# A minibinder for the C-terminal strand of cysteine dioxygenase

An arginine near the C-terminus of cysteine dioxygenase from Phycisphaerae meets the starting binder in two ways: a leucine lies against its side chain, and acidic residues pair with its charge. Just beyond it, the target's last strand runs alongside strand 4 of this 94-residue minibinder, with the binder's helix 4 resting nearby. All structures and binding effects described here come from computation, not measurement.

Target sequence: MVEEHLDLDGLRAELNRYPDGTPMDVLNGLLQRVQVSCEDVASSISFGDEEYERNPICSGPGWELVCICWRPGQTSPVHDHRGSGCGILVLRGTLTETVFETTSDGPMAKTGSRDLHQGEICASHDDDIHRIENAGEENLVTLHVYTPPLRDVRLFDAATGAVRPLTYDHVTGRPIYSVTG

Starting binder: MAKIYLMSKKLAEELGMLEEFENNLPEGAILDIDGDNVLQVPIEDDPDFREMAEEVIRLNREGKLEEILDYLEEFAREHPDKKWDALLYPDEPF

The two are predicted to dock like this:
């Protein structure tokens, strides 16, 4: 017997039960039940010509939903999610995830790689370092759950190990970069 | 303290801040609105800050926002004794 599937409203209702953040095993179980298509989030689907696009869908206490759209060849930076868990569901296309670890020598080590196909999910803990990319020939559309909502990210240069902090603005959800002398 | 602000024009219009940048420009600062961004840079007597301001303005007019961030991070490393801040509000992450 298949457990009852969740549409977006059902997913939001379940996420609202965890105002301090959804445990990762619970989030993984919720995402396995989600049946959401690109049509269901069509108003949030937008592709950039040069870079992937991060399209907020909605948020609630302890969570946010983001639709990310990737043309072939578009990649995220190598990054972590300081303070937030991340769940990903592939709505269309194939997602390639590469996992990294820091080293004492500068260049970061790749420690794993996997592909996720339409309907597949993954979850990442806040200090996992990874890169997401569309290495295929077709557009990639992914649904992301951040819990708690994403605020701080570290961006890594894999070749040198250099780190750049990035903060997302609480009100607009847009990136802020800072440099201090 | 020298302060640099860069904000995309889309974001500045969305937040109603374009006029605020124009009306509250600090003494000794330049507002550069050529292209897709609003850029505020200080004018300082310090030749290092003047060189930085010229380079940031040039990069802004060429639309090379990530290169502005790269340049400023290098400037911070090259001049650890100088006090200054920069805040960049692009539309998308680099």
């Amino acid at each position: 017997m298949v457990e009852e599937h969740l549409d977006l409203d059902g997913l939001r209702a379940e996420l609202n039960r965890y105002p301090d953040g959804t445990p990762m095993d619970v989030l993984n179980g919720l995402l396995q039940r989600v049946q959401v298509s690109c049509e269901d989030v069509a108003s949030s689907i937008s592709f950039g010509d040069e870079e992937y696009e991060r399209n907020p869908i909605c948020s609630g206490p302890g969570w946010e939903l983001v639709c990310i759209c990737w043309r072939p060849g578009q990649t995220s930076p190598v990054h972590d999610h300081r303070g937030s868990g991340c769940g990903i569901l592939v709505l269309r296309g194939t997602l390639t995830e590469t996992v990294f670890e820091t080293t004492s020598d500068g260049p970061m080590a790749k420690t794993g790689s996997r592909d996720l196909h339409q309907g597949e999910i993954c979850a990442s803990h806040d200090d996992d370092i990874h890169r997401i990319e569309n290495a295929g020939e077709e557009n990639l559309v992914t649904l992301h759950v951040y819990t708690p909502p994403l605020r701080d990210v570290r961006l890594f240069d894999a070749a040198t190990g250099a780190v750049r902090p990035l903060t997302y603005d609480h009100v607009t959800g847009r990136p802020i970069y800072s440099v201090t002398g | 303290m020298a302060k640099i602000y860069l904000m995309s024009k889309k974001l500045a219009e969305e937040l109603g801040m374009l006029e605020e940048f124009e009306n509250n420009l600090p003494e000794g600062a330049i507002l550069d609105i050529d292209g897709d961004n609003v850029l505020q840079v200080p004018i300082e007597d310090d030749p290092d800050f003047r060189e930085m301001a010229e380079e940031v303005i040039r990069l802004n007019r060429e639309g090379k926002l990530e290169e502005i961030l790269d340049y400023l991070e290098e400037f911070a490393r090259e001049h650890p004794d100088k006090k200054w801040d920069a805040l960049l509000y692009p539309d998308e992450p680099f």

Each round makes one or two swaps in the working design, the best variant up to that point.

## Strand 4 and the target's tail

Round 1 makes the swap Trp84Phe in strand 4. The tryptophan rests on target Val179 and Gly181 and shares a backbone hydrogen bond with Gly181. The variant is predicted to bind the target better, and it becomes the working design. Phenylalanine keeps those contacts, and binder Glu73 now also lies against Val179. The smaller ring may let helix 4 settle closer to the target.

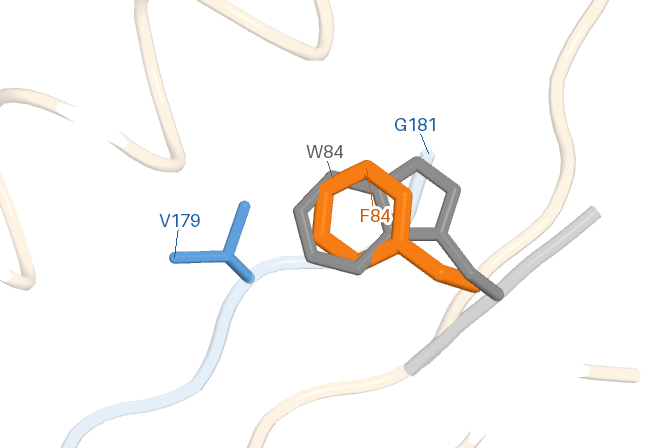
Trp84Phe beside target Val179 and Gly181, with the old binder laid onto the new pose, the old side chain gray, the new one orange and target residues blue. The close-ups each come from a single predicted structure, whose polar contacts are dashed; the description keeps to bonds found in a majority of the models.

Round 2 pairs Asp85Gly with Leu88Ala, both in strand 4. Asp85 hydrogen-bonds to target Thr180, and the backbone of Leu88 pairs with that of target Tyr177. The prediction is a large loss in affinity. No reliable bound arrangement emerges. Glycine and alanine both favor strands less than bulky hydrophobic residues do, so strand 4 may loosen, though the two effects cannot be separated here.

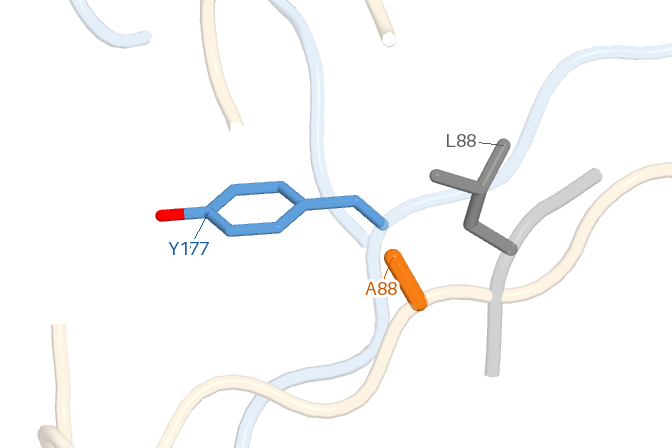
Leu88Ala beside target Tyr177.

Round 3 tries Lys83Asn, at a strand 4 lysine that only grazes target Gly181. Computed affinity declines sharply, and the binder's placement becomes uncertain. So slight a contact does not explain the result.

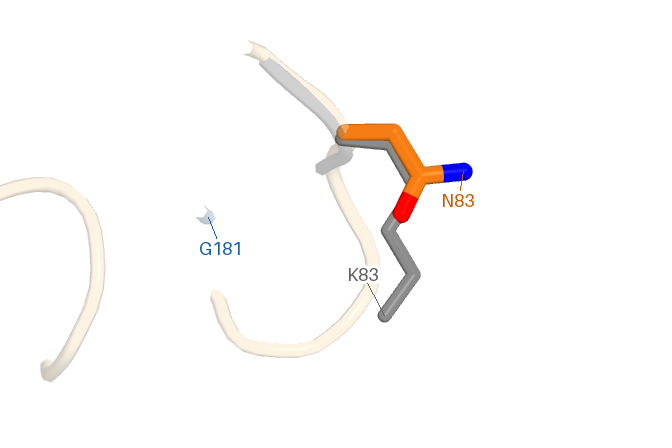
Lys83Asn near target Gly181, with the variant laid onto the earlier design's pose.

## Around the target's arginines

Round 4 makes Asp70Leu in helix 4, where the aspartate forms a salt bridge with target Arg164. Against the working design, the variant loses heavily on predicted affinity. It has no well-defined position on the target. A likely reason is that leucine offers the arginine's charged tip neither an opposite charge nor a hydrogen bond.

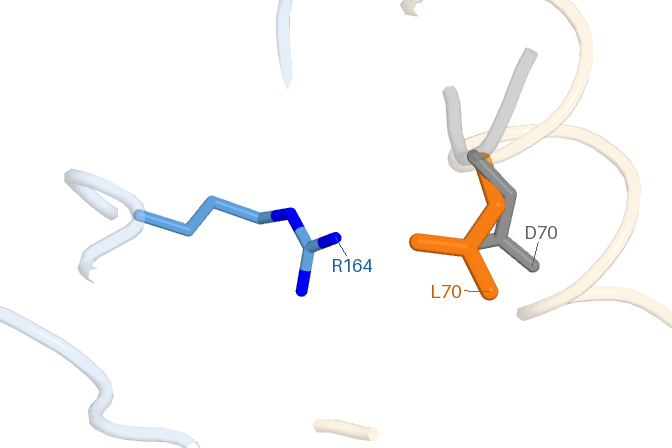
Asp70Leu beside target Arg164.

Round 5 combines Asp70Asn with Leu88Ile, changing that same partner of target Arg164 and the strand residue paired with target Tyr177. This variant is expected to bind better, and both swaps carry forward. Asn70 hydrogen-bonds to Arg164, which suggests that a polar side chain can serve here without a charge. Ile88 keeps the backbone bond to Tyr177, and its beta-branched shape may steady the strand. Neither swap can take the credit alone.

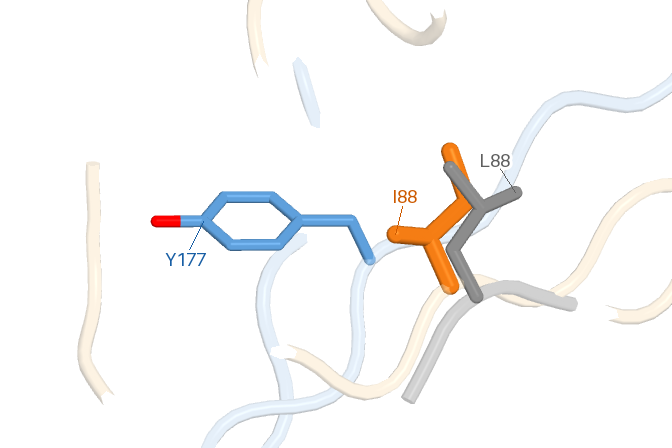
Leu88Ile beside target Tyr177.

Round 6 joins Leu11Ala in helix 1 with Asp91Trp in the binder's C-terminal loop. Leu11 leans on target Arg174, while Asp91 holds it through a salt bridge and a backbone hydrogen bond. The modelled result is a steep drop in affinity, with no dependable pose. Removing nonpolar cover and replacing a charged partner with a bulky ring probably leaves Arg174 poorly accommodated, but either swap could dominate.

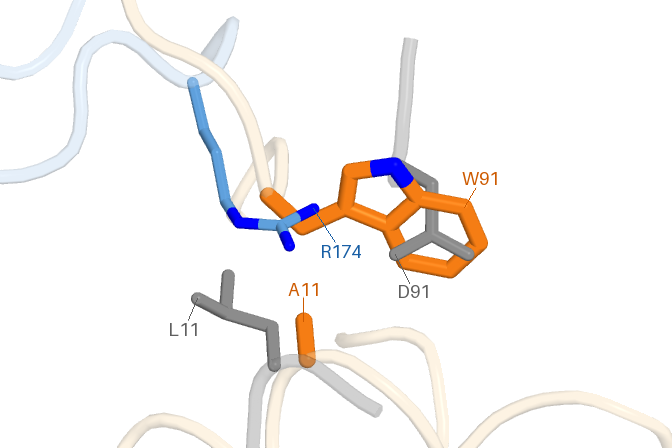
Asp91Trp and Leu11Ala around target Arg174, with the variant laid onto the earlier design's pose.

## The binder's C-terminal loop

Round 7 tries Glu92Val, at a loop glutamate that just brushes target Pro175. Predicted affinity falls a long way. The valine reaches target Tyr52 and Pro77, and the binder shifts. Binder Leu15, Ile88 and Tyr89 gain contacts with target Arg174, Tyr177 and Asp169, respectively, and binder Lys10 moves away from the like charge of Arg174. However, binder Leu87 leaves target Ser178, and binder Asp91 loses its salt bridge. Valine may draw the loop toward a hydrophobic patch at the expense of the overall fit.

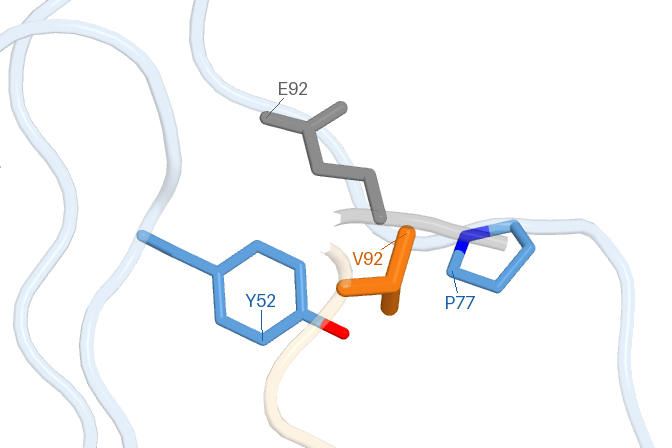
Glu92Val with target Tyr52 and Pro77, the old binder laid onto the new pose.

Round 8 makes Glu92Ser, replacing the same glutamate at the edge of target Pro175. The variant wins on computed affinity by a wide margin and becomes the working design. Ser92 forms a backbone hydrogen bond to target Arg174. Binder Leu15 now meets target Thr172, binder Leu65 meets target Tyr177, and binder Asp85 adds a hydrogen bond to target Ser178.

Binder Lys10 again parts from Arg174, and binder Glu14 and Asp91 lose their salt bridges to it. Since the Lys10 and Asp91 changes also occur with valine, they cannot explain the difference. More plausibly, a small polar residue lets the loop lie against Arg174 without pulling it elsewhere.

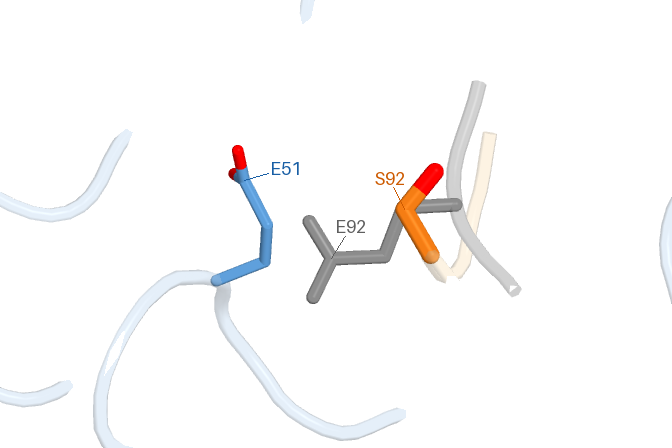
Glu92Ser with target Glu51, the old binder laid onto the new pose.

Round 9 enlarges the loop's tip with Pro93Phe and Phe94Trp. Both original residues lie against target Glu51 and Tyr52; Pro93 also makes a backbone hydrogen bond to target Tyr168, and Phe94 touches target Pro77. The variant is predicted to bind much worse. Phe93 moves to target Pro175, while Trp94 spreads over target Tyr52, Ser76, Pro77, Leu155 and Leu166, with a backbone bond to Tyr52. Binder Asp85 and Leu87 both lose hold of target Ser178. The added bulk, or the loss of proline's rigidity, may disturb the adjoining strand.

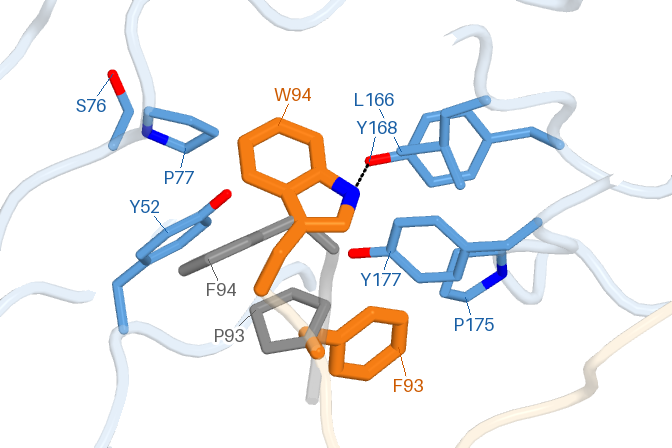
Phe94Trp and Pro93Phe among target Tyr52, Ser76, Pro77, Leu166, Tyr168, Pro175 and Tyr177.

Round 10 makes Phe94Leu alone, replacing the ring that sits on target Glu51, Tyr52 and Pro77. The calculation gives a large loss in affinity. Leucine gives up that packing and makes only a backbone hydrogen bond to Tyr52. Binder Leu87, Ser92 and Pro93 also lose their respective contacts with target Ser178, Arg174 and Glu51. A flat ring of phenylalanine's size seems to anchor the whole loop.

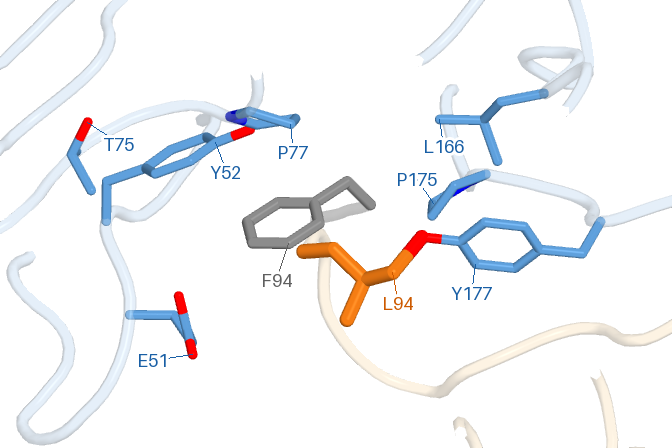
Phe94Leu among target Glu51, Tyr52, Thr75, Pro77, Leu166, Pro175 and Tyr177.

## Side chains along the paired strands

Round 11 tries Ile88Ala, where the isoleucine meets target Tyr177 through a backbone hydrogen bond. Modelled affinity declines steeply. That bond survives, but binder Leu15, Leu65 and Asp85 lose their respective contacts with target Thr172, Tyr177 and Ser178. A large hydrophobic side chain here probably braces the binder's own fold, which would also fit round 2.

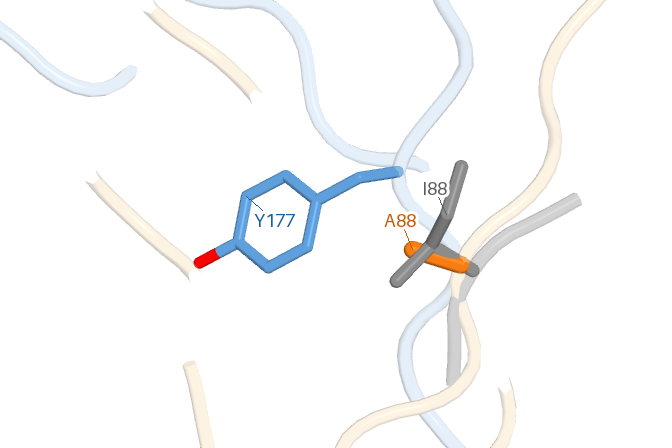
Ile88Ala beside target Tyr177.

Round 12 combines Ala86Trp and Tyr89Leu in strand 4. The backbone of Ala86 pairs with target Val179, and Tyr89 covers target Ile176. Against the working design, the variant loses badly on predicted affinity and cannot be placed with confidence. Tryptophan may be too large for its space, although losing the tyrosine could also contribute.

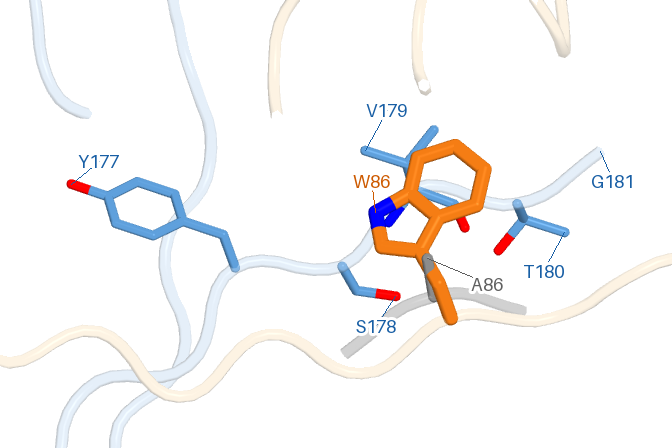
Ala86Trp along target Tyr177 to Gly181, with the variant laid onto the earlier design's pose.

Round 13 makes Phe84Lys, replacing the ring that rests on target Val179 and Gly181. Binding is expected to be far weaker, and no convincing complex emerges. A flexible, charged lysine is probably a poor substitute for the nonpolar surface that both phenylalanine and tryptophan supply.

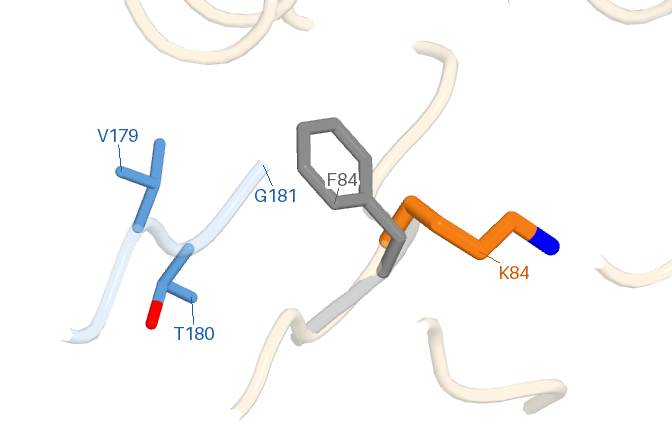
Phe84Lys near target Val179, Thr180 and Gly181, with the variant laid onto the earlier design's pose.

Round 14 tries Ala86Val, at the backbone partner of target Val179. The computed result is a loss in affinity. The backbone bond holds, but binder Phe84 comes off Val179 and binder Ser92 loses its bond to target Arg174. Valine normally suits strands, so crowding is the likelier cause, in keeping with the larger predicted loss in round 12.

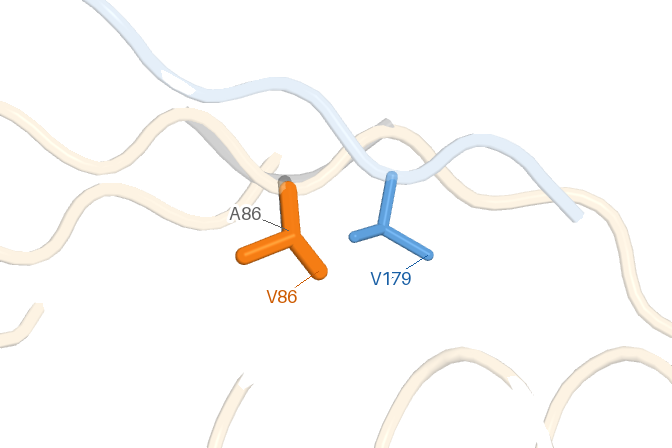
Ala86Val beside target Val179.

Round 15 pairs Met17Tyr with Asp85Asn. Met17, in helix 2, has no consistent contact with the target, while Asp85 hydrogen-bonds to target Ser178 and Thr180. Predicted affinity declines greatly. Asn85 keeps both bonds, yet binder Ser92 loses its backbone bond to target Arg174. The contacts do not show whether the lost charge or a change within the binder's fold is responsible.

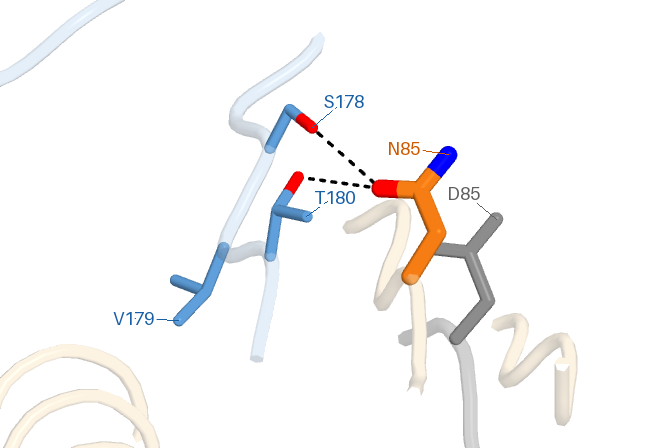
Asp85Asn beside target Ser178, Val179 and Thr180.

## The whole interface

The best design of the series is the round 8 variant, carrying Asp70Asn, Trp84Phe, Leu88Ile and Glu92Ser. It is predicted to bind far better than the start, and its interface is modelled with confidence.

Final binder: MAKIYLMSKKLAEELGMLEEFENNLPEGAILDIDGDNVLQVPIEDDPDFREMAEEVIRLNREGKLEEILNYLEEFAREHPDKKFDALIYPDSPF

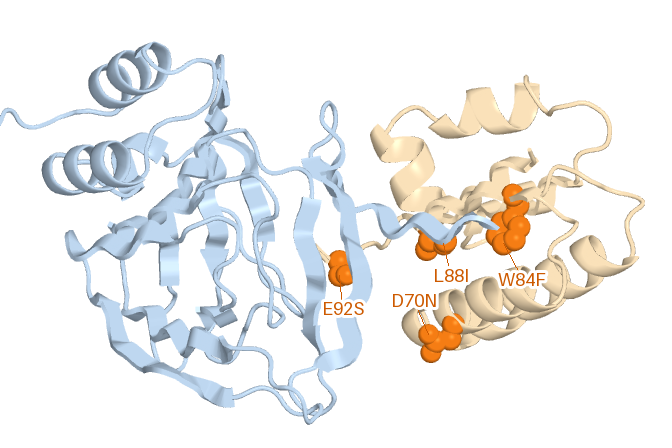
The whole final complex, with the target pale blue, the binder pale orange and the side chains that differ from the start as orange spheres.

The predictions favor a binder whose positions 84, 86 and 88 pair backbone to backbone with target Gly181, Val179 and Tyr177. The preferred side chains are phenylalanine at 84, a small alanine at 86 and a large hydrophobic residue such as isoleucine at 88. Alongside them, binder Asp85 bonds to target Ser178 and Thr180, and binder Leu87 and Tyr89 cover target Ile176.

On helix 4, they favor a polar residue at 70, joining binder Glu66 and Glu73 around target Arg164. Target Arg174 is best served in these models by binder Leu11 and Leu15 together with backbone hydrogen bonds from the loop, with a small polar serine at 92. Binder Pro93 and Phe94 then seat the loop's tip on target Glu51 and Tyr52.

The predictions argue against aliphatic side chains at binder positions 70 and 92, lysine at 84, added bulk at 86, alanine at 88 and leucine at 94. They also favor keeping Lys83, although it hardly meets the target. New local contacts are a poor guide on their own, since the variants that gain them while losing their packing on target Ser178 are all predicted to bind much worse.